Student: The target is a DUF4176 domain-containing protein from Bacillaceae: MQFSKEKLLPNGSIVLLKGGTKKIVIYGRKQLLMVEEPVMYDYIGCFYPEGYIDPDYTFVFNHDAIEEIIFVGFVDEEEEAFVGMLN

The starting nanobody, numbered sequentially along its chain, is: DVQLVESGGGLVQAGGSLRVSCAASGRTDILNTMGWFRQAPGKEREFVAAIILSVGSTYYADSVKGRFTISRDSAKNTVYLQMNSLKPEDTAVYYCAAIVVVPLRFSPEWEDLAYWGQGTQVTVSS

Computed backbone of the complex, before any changes:
């Protein structure tokens, strides 16, 4: 089965965002931001190589914000099943 | 691919008001957050205010809460900073910034992710 362009990047993927020069590591997918009206984003990430520190260094974004995919994270049957549940 | 142009800076007496504007052009459809930072001589750049374009939520540094208001004309991709009750310590170059993400908190690390304008000088005299 060929995966569609809607397939989310796995956790551990490293990207550059449009307009940015600092690498971002993805650590979550389909994140719901609970503002006055909930908004779903494709990813939550933090700076590479620092990793998660606290919310000051944490961002949510959609796939179209990505300029370059530097590294695609680990994928196995568990990841494939999980992503299938998210769609 | 995104350009930001600030305008509206100038000289104003303490207690006065001033409005600065930031017009975005180019690939503005990718922007999610716009805001203002400022830098006084000899100091590090600091966050002032931001607006999340998709939902309209606004955020302010403690030093400007109740005095400054950020707003947006979404039809033109322009944000405004209305600055009231100005103090000499508000004197700085005010920089517009725009990013493609929603930060969970506004921090100095924004500058590594953002498009930046060239800044507009605001001077508050006593």
């Amino acid at each position: 089965m060929q995966f569609s362009k809607e397939k989310l990047l796995p956790n551990g993927s490293i990207v550059l965002l449009k307009g940015g020069t600092k690498k971002i590591v993805i650590y979550g997918r389909k994140q719901l931001l609970m503002v006055e009206e909930p908004v779903m984003y494709d990813y939550i990430g933090c700076f590479y190589p620092e990793g998660y520190i606290d919310p000051d260094y944490t961002f949510v974004f959609n796939h179209d914000a990505i300029e370059e995919i530097i590294f695609v994270g680990f994928v196995d049957e568990e990841e494939e099943a999980f992503v299938g549940m998210l769609n | 691919d995104v350009q930001l142009v600030e305008s509206g800076g100038g000289l104003v007496q303490a207690g006065g008001s001033l409005r600065v504007s930031c017009a975005a052009s180019g690939r503005t459809d990718i922007l999610n957050t716009m805001g203002w930072f400022r830098q006084a001589p000899g100091k590090e750049r600091e966050f002032v205010a931001a607006i999340i374009l998709s939902v309209g939520s606004t955020y302010y540094a403690d030093s400007v809460k109740g005095r400054f208001t950020i707003s947006r004309d979404s039809a033109k991709n322009t944000v405004y900073l209305q600055m009231n009750s100005l103090k000499p310590e508000d004197t700085a170059v005010y920089y517009c910034a725009a990013i493609v993400v929603v930060p969970l908190r506004f921090s100095p690390e924004w500058e590594d992710l953002a498009y930046w304008g060239q800044g507009t000088q605001v001077t508050v005299s006593s």

Tutor: All structures and binding effects here are predicted from modelled interfaces, not measured.

Student: I'm tempted to drop V100Y+V101M from the panel. Would that mean missing a better predicted binder?

Tutor: No, drop it; predicted binding declines, so the starting design remains our template, the best so far. In its CDR3 loop, Val100 touches target Ala65, and Val101 lies against target Phe59 and Phe61. The variant has no reliable modelled placement. Longer side chains may fit poorly here, but neither replacement can be singled out.

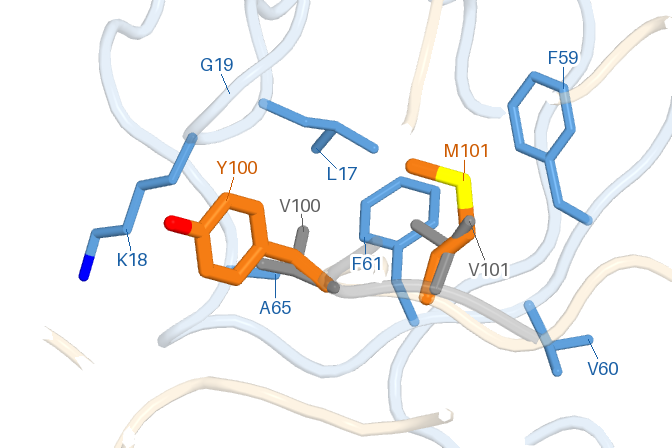
V100Y+V101M near target Phe59, Phe61 and Ala65, with old side chains gray, new ones orange and target residues blue. In every panel, a dashed line is a polar contact in that particular model; the text counts only contacts that most of the models share.

Student: Good or bad for predicted binding: R27Y+Y115L?

Tutor: Bad. Arg27 in CDR1 sits near the target's positive Lys18, so removing its charge might seem helpful. But Tyr115 in CDR3 rests against target Lys18 and Gly19 and hydrogen-bonds to the Gly19 backbone. Losing its ring may outweigh any relief, though the variant's position is too uncertain to tell.

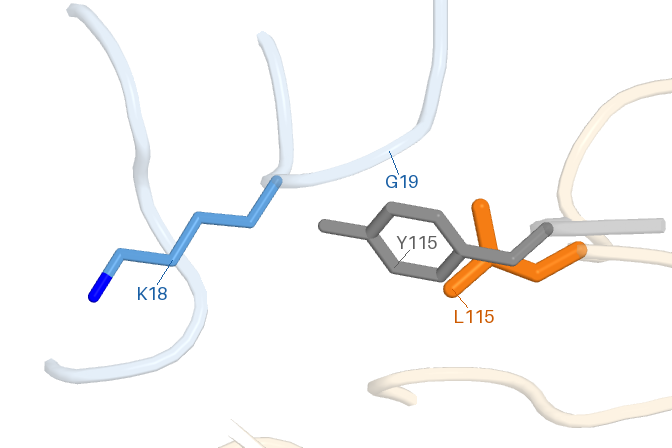
Y115L beside target Lys18 and Gly19.

Student: Would you expect R105L+D112E to loosen the hold on the target?

Tutor: Yes, the predicted hold loosens, with no dependable bound arrangement. In the template's CDR3, Arg105 forms salt bridges with target Asp54 and Asp56, while Asp112 bonds backbone to backbone with target Thr21. Leucine cannot pair with those acids, a plausible cost, though Glu112 may contribute.

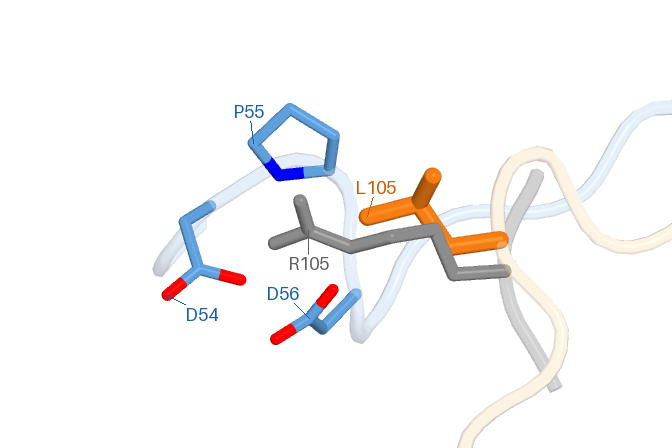
R105L beside target Asp54, Pro55 and Asp56.

Student: Compare L104F+Y115I with the template: which is predicted to bind more tightly?

Tutor: The template. Its Leu104 in CDR3 nestles against target Pro55 and Thr58, sharing a backbone hydrogen bond with Thr58. Phenylalanine may be too bulky there, and isoleucine removes the ring at 115. Both explanations are tentative, since the variant cannot be placed with confidence.

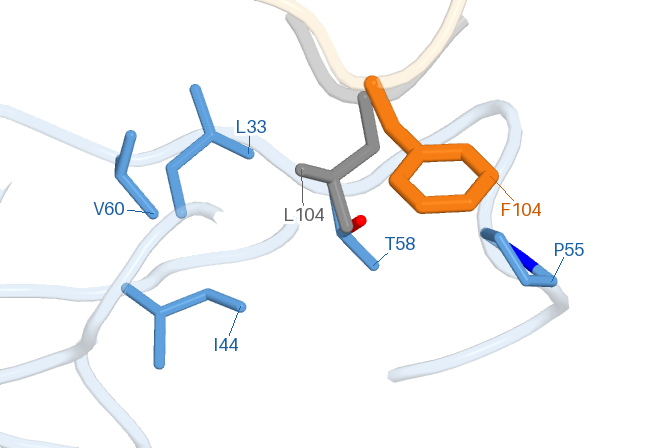
L104F among target Leu33, Ile44, Pro55 and Thr58.

Student: Would dropping I30S+V100T mean missing a better binder?

Tutor: Yes, keep it; predicted binding is far better, and it becomes the template. In CDR1, Ile30 lay against target Lys18, whereas Ser30 meets target Asp64. Thr100 keeps valine's contact with target Ala65 and adds Lys18. Small polar side chains probably suit this charged patch, though the credit belongs to the pair.

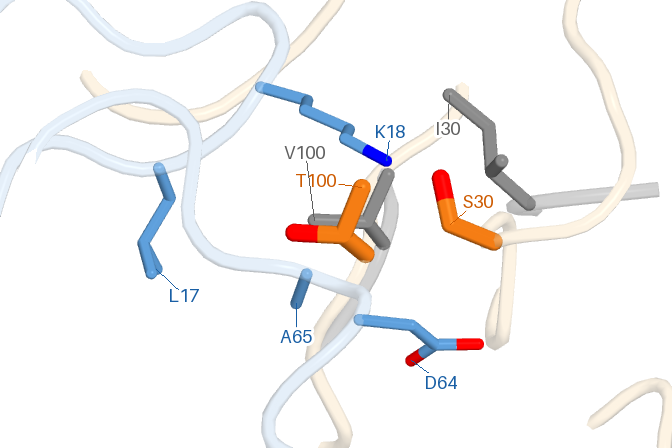
I30S+V100T near target Lys18, Asp64 and Ala65.

Student: Is R27Q+D112L+Y115L good or bad for binding?

Tutor: Very bad, by prediction, and no convincing complex emerges. The template's Arg27 only grazes target Glu67, while Asp112 and Tyr115 hydrogen-bond to the target loop at Thr21 and Gly19. Disturbing that attachment is a plausible cause, although the effects cannot be separated.

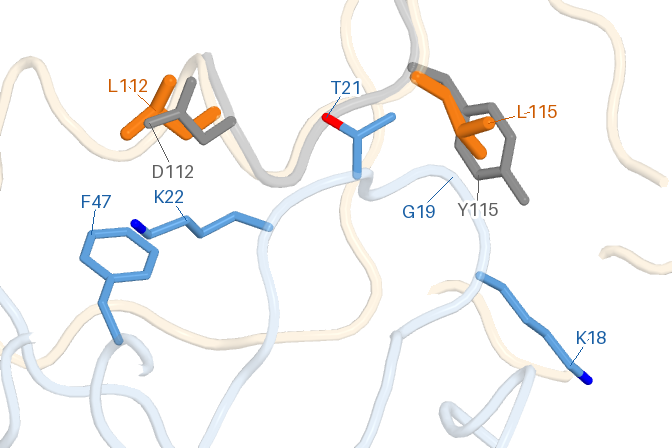
D112L+Y115L beside target Lys18, Gly19, Thr21 and Lys22.

Student: Should R105I+D112G loosen the hold?

Tutor: Yes, the modelled hold is far looser. Ile105 still touches target Pro55 but lacks arginine's salt bridge to Asp56, and binder Leu104 loses Pro55. Gly112 keeps the backbone bond to target Thr21 and adds one to Lys22. I suspect the lost charge at 105, though glycine could also make the loop too flexible.

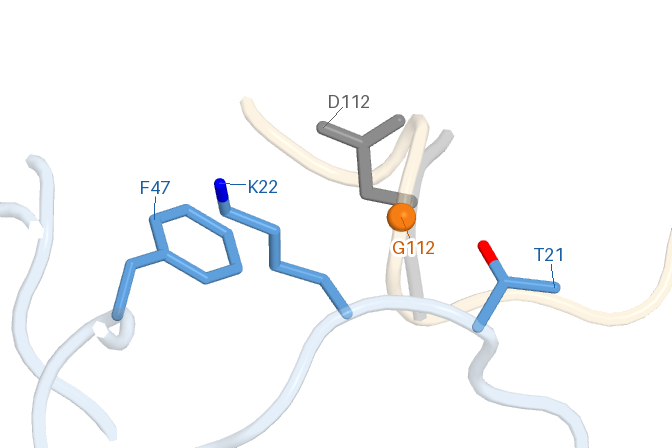
D112G near target Thr21, Lys22 and Phe47.

Student: Which has the tighter predicted binding, L104I+R105Y or the template?

Tutor: The template, by a wide margin. Its Leu104 fits against target Pro55, Thr58 and Phe59, and Arg105 pairs with target Asp56. Isoleucine branches closer to the backbone, and tyrosine has no positive charge. Either could spoil the fit, but the variant's placement is unresolved.

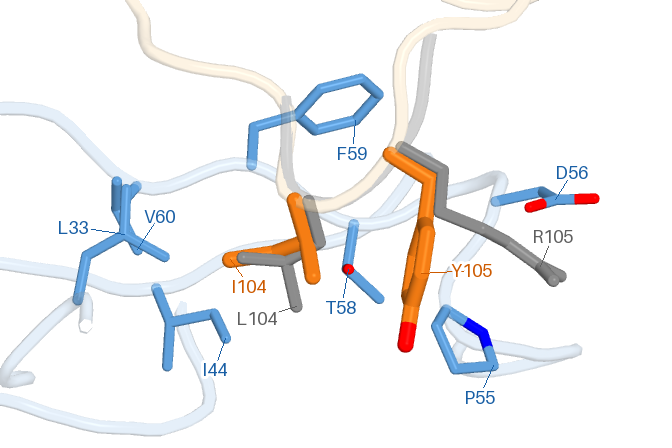
L104I+R105Y near target Pro55, Asp56, Thr58 and Phe59.

Student: I'm tempted to drop N32L+S57K+W110F. Would I miss a better binder?

Tutor: Yes, keep it as the new template; it is predicted to bind far better. Asn32 in CDR1 and Trp110 in CDR3 had no consistent target contact, and Ser57 in CDR2 only brushed target Val35 and Glu36. Now Leu32 meets target Tyr41, Lys57 forms a salt bridge with Glu36, and Phe110 settles against target Phe47, Asp56 and Phe59.

Elsewhere, binder Ser30 gains hydrogen bonds to target Lys18 and the Asp64 backbone, and binder Ile52 reaches Val35. Matching hydrophobic groups to aromatic rings and a base to an acid plausibly helps, but no replacement is isolated.

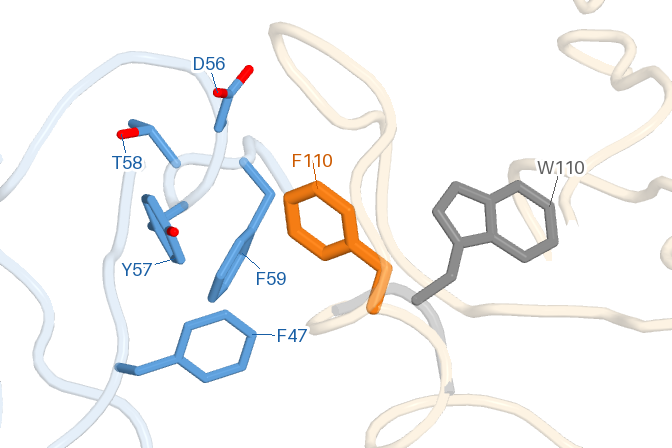
W110F beside target Phe47, Asp56 and Phe59.

Student: Good or bad in the predictions: S30G+D112E?

Tutor: Bad. Gly30 loses serine's hydrogen bonds to target Lys18 and Asp64, and binder Thr100 loses Lys18 too. Glu112 preserves the backbone bond to target Thr21 and adds contact with Lys22. The missing serine hydroxyl therefore seems the likelier cost.

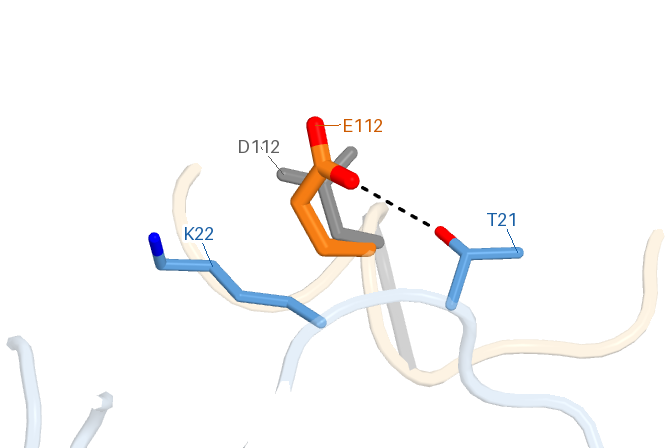
D112E beside target Thr21 and Lys22.

Student: Would you expect V102M+L104N to loosen the hold?

Tutor: Yes, it loosens in the prediction. Met102 in CDR3 keeps valine's contact with target Tyr41 and backbone bond to Val60, adding side-chain contact with Val35 and Val60. Asn104 hydrogen-bonds to the target's Pro55 backbone but gives up leucine's packing against Thr58 and Phe59. Binder Ser30 also loses its hydrogen bonds, and Arg105 its bridge to target Asp54. The new contacts apparently cannot repay those losses.

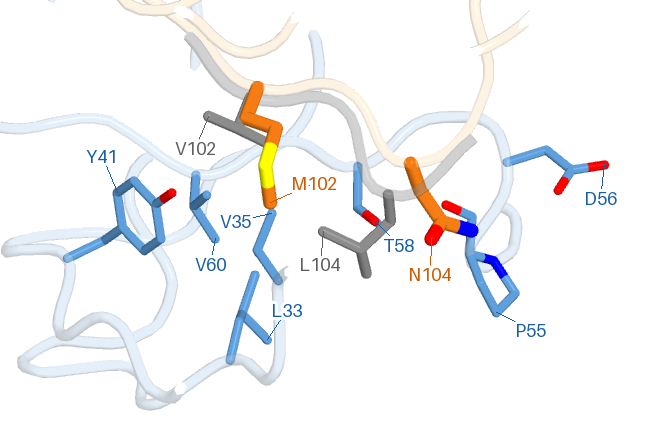
V102M+L104N near target Val35, Tyr41, Pro55 and Thr58.

Student: Compare R105K+Y115K with the template: which should bind more tightly?

Tutor: The template is predicted to. Lys105 retains the salt bridge to target Asp56 but loses arginine's links to Asp54 and Pro55. Lys115 merely skims target Gly19, without tyrosine's hydrogen bond or Lys18 contact, and binder Phe110 loses Asp56. Arginine's broad charged tip and tyrosine's ring may both matter.

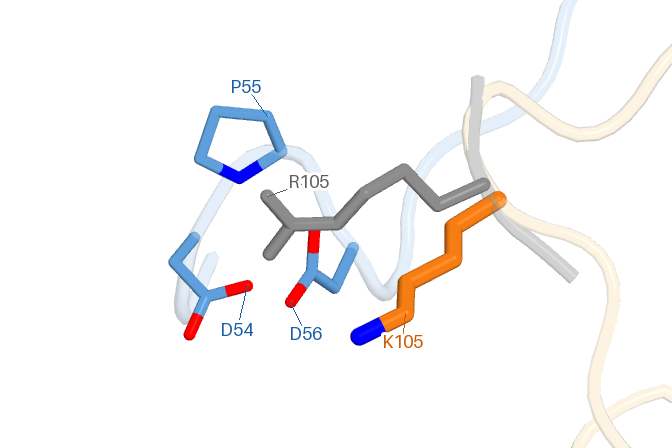
R105K beside target Asp54, Pro55 and Asp56.

Student: If I drop I52R+L113A, do I miss a better binder?

Tutor: No, drop it; predicted binding falls sharply, leaving no trustworthy placement. The template's Ile52 in CDR2 touches target Val35, and Leu113 in CDR3 lies against target Phe47 and Phe59. Putting a charge at one hydrophobic contact and shrinking the other could each be costly.

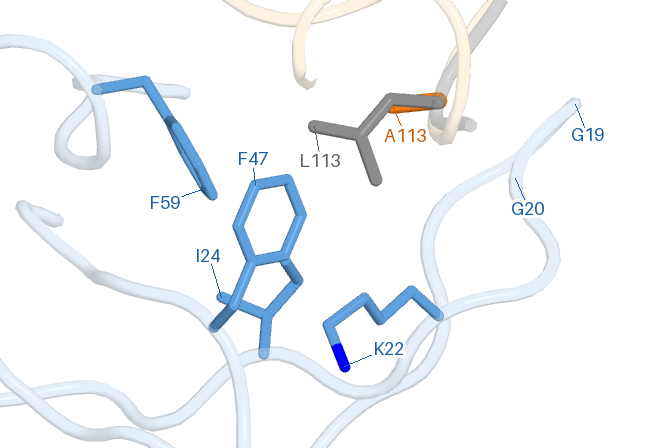
L113A near target Ile24, Phe47 and Phe59.

Student: Is D29A+Y115W good or bad for predicted binding?

Tutor: Neither, so the template stays. Position 29 in CDR1 hardly reaches target Asp64 with either side chain. Trp115 still covers target Lys18 and Gly19, although the Gly19 hydrogen bond goes, as does binder Thr100's contact with Lys18. This suggests that an aromatic ring at 115 matters more than that bond.

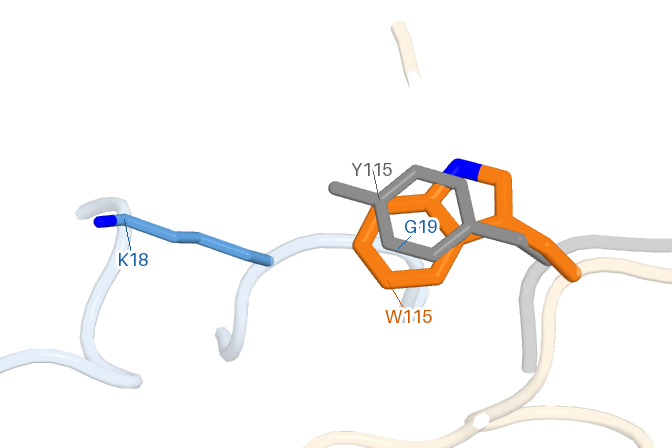
Y115W beside target Lys18 and Gly19.

Student: Do you expect S107N+P108N to loosen the hold?

Tutor: No, the predicted hold tightens, and this becomes the template. In CDR3, Asn107 keeps serine's hydrogen bond to the target's Asp56 backbone but not its packing, and position 108 makes no steady contact before or after. Binder Arg105 even loses its bridge to target Asp54, and Phe110 its contact with Asp56. The contacts do not explain this gain.

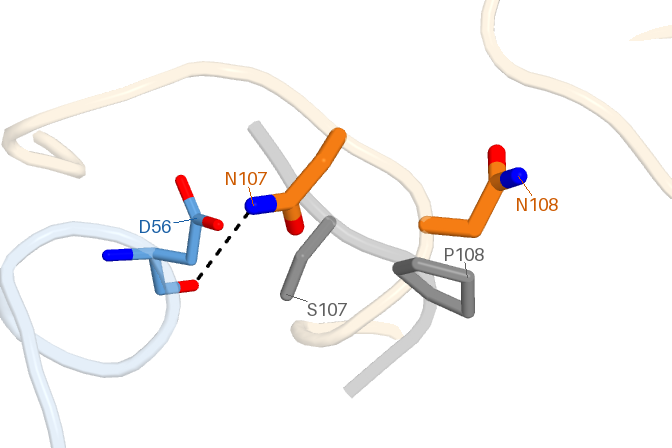
S107N+P108N near target Asp56.

Student: Between L32S+K57R+T100A and the template, which binds more tightly?

Tutor: The template, by a large predicted margin. Ser32 loses leucine's contact with target Tyr41, Arg57 fails to keep lysine's salt bridge to target Glu36, and Ala100 retains target Ala65 but loses Lys18. Binder Ser30's hydrogen bonds and Ile52's contact with target Val35 also vanish. A new bridge from binder Arg27 to target Glu67 seems too little compensation.

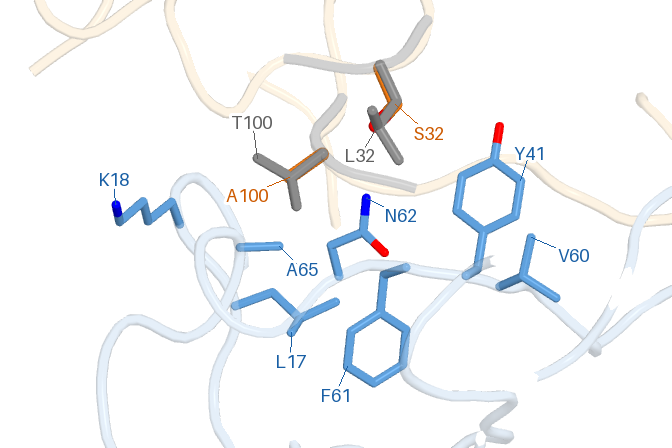
L32S+T100A near target Lys18, Tyr41 and Ala65.

Student: I'm tempted to drop I52L+F110R. Would that mean missing a better binder?

Tutor: No, drop it; predicted binding declines. Leu52 touches target Val35 as isoleucine did. Arg110 hydrogen-bonds to the target's Asp56 backbone but abandons phenylalanine's contacts with Phe47, Tyr57 and Phe59. Smaller shifts go both ways: binder Arg105 regains target Asp54, for example, while Thr100 loses Lys18. The lost aromatic packing is the likeliest cause.

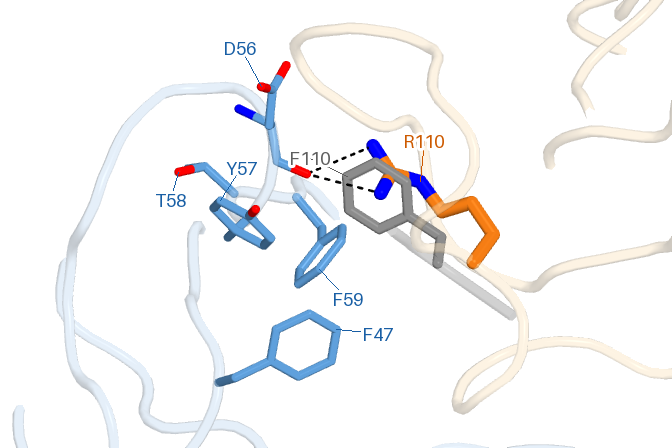
F110R near target Phe47, Asp56, Tyr57 and Phe59.

Student: Which design is best overall?

Tutor: The one carrying I30S+V100T, N32L+S57K+W110F and S107N+P108N. It has a confidently modelled interface and far better predicted binding than the start: DVQLVESGGGLVQAGGSLRVSCAASGRTDSLLTMGWFRQAPGKEREFVAAIILSVGKTYYADSVKGRFTISRDSAKNTVYLQMNSLKPEDTAVYYCAAITVVPLRFNNEFEDLAYWGQGTQVTVSS

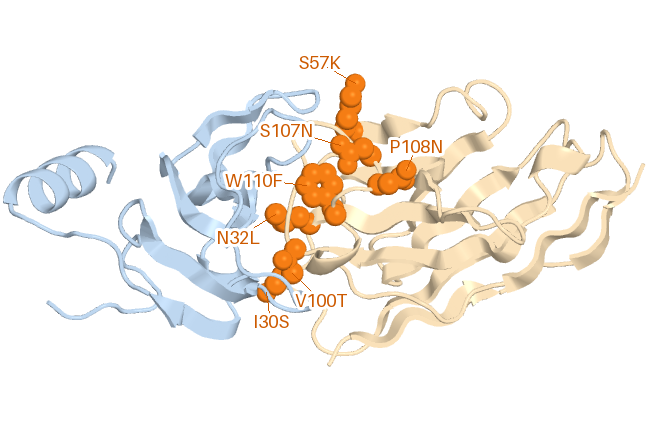
The final complex, with the target pale blue, the binder pale orange and side chains that differ from the start as orange spheres.

Student: So what does this target want from a binder?

Tutor: The predictions favor hydrophobic CDR3 side chains over the patch around target Phe59: Val101, Leu104, Phe110 and Leu113. Backbone hydrogen bonds from binder Val102, Leu104 and Asp112 to target Val60, Thr58 and Thr21 hold that loop alongside, while binder Leu32 and Ile52 extend the hydrophobic contact to target Tyr41 and Val35.

Around this core, they favor binder Arg105 facing target Asp56, Lys57 facing Glu36, small polar Ser30 and Thr100 near Lys18, and an aromatic residue at 115 over Lys18 and Gly19. The asparagines at 107 and 108 are favored together, for unclear reasons.

They argue against shrinking the hydrophobic contacts or making them polar, adding bulk at 100, 101 or 104, removing the ring at 115, and assuming that lysine and arginine are interchangeable. Since every variant combines replacements, each single-position preference remains an inference.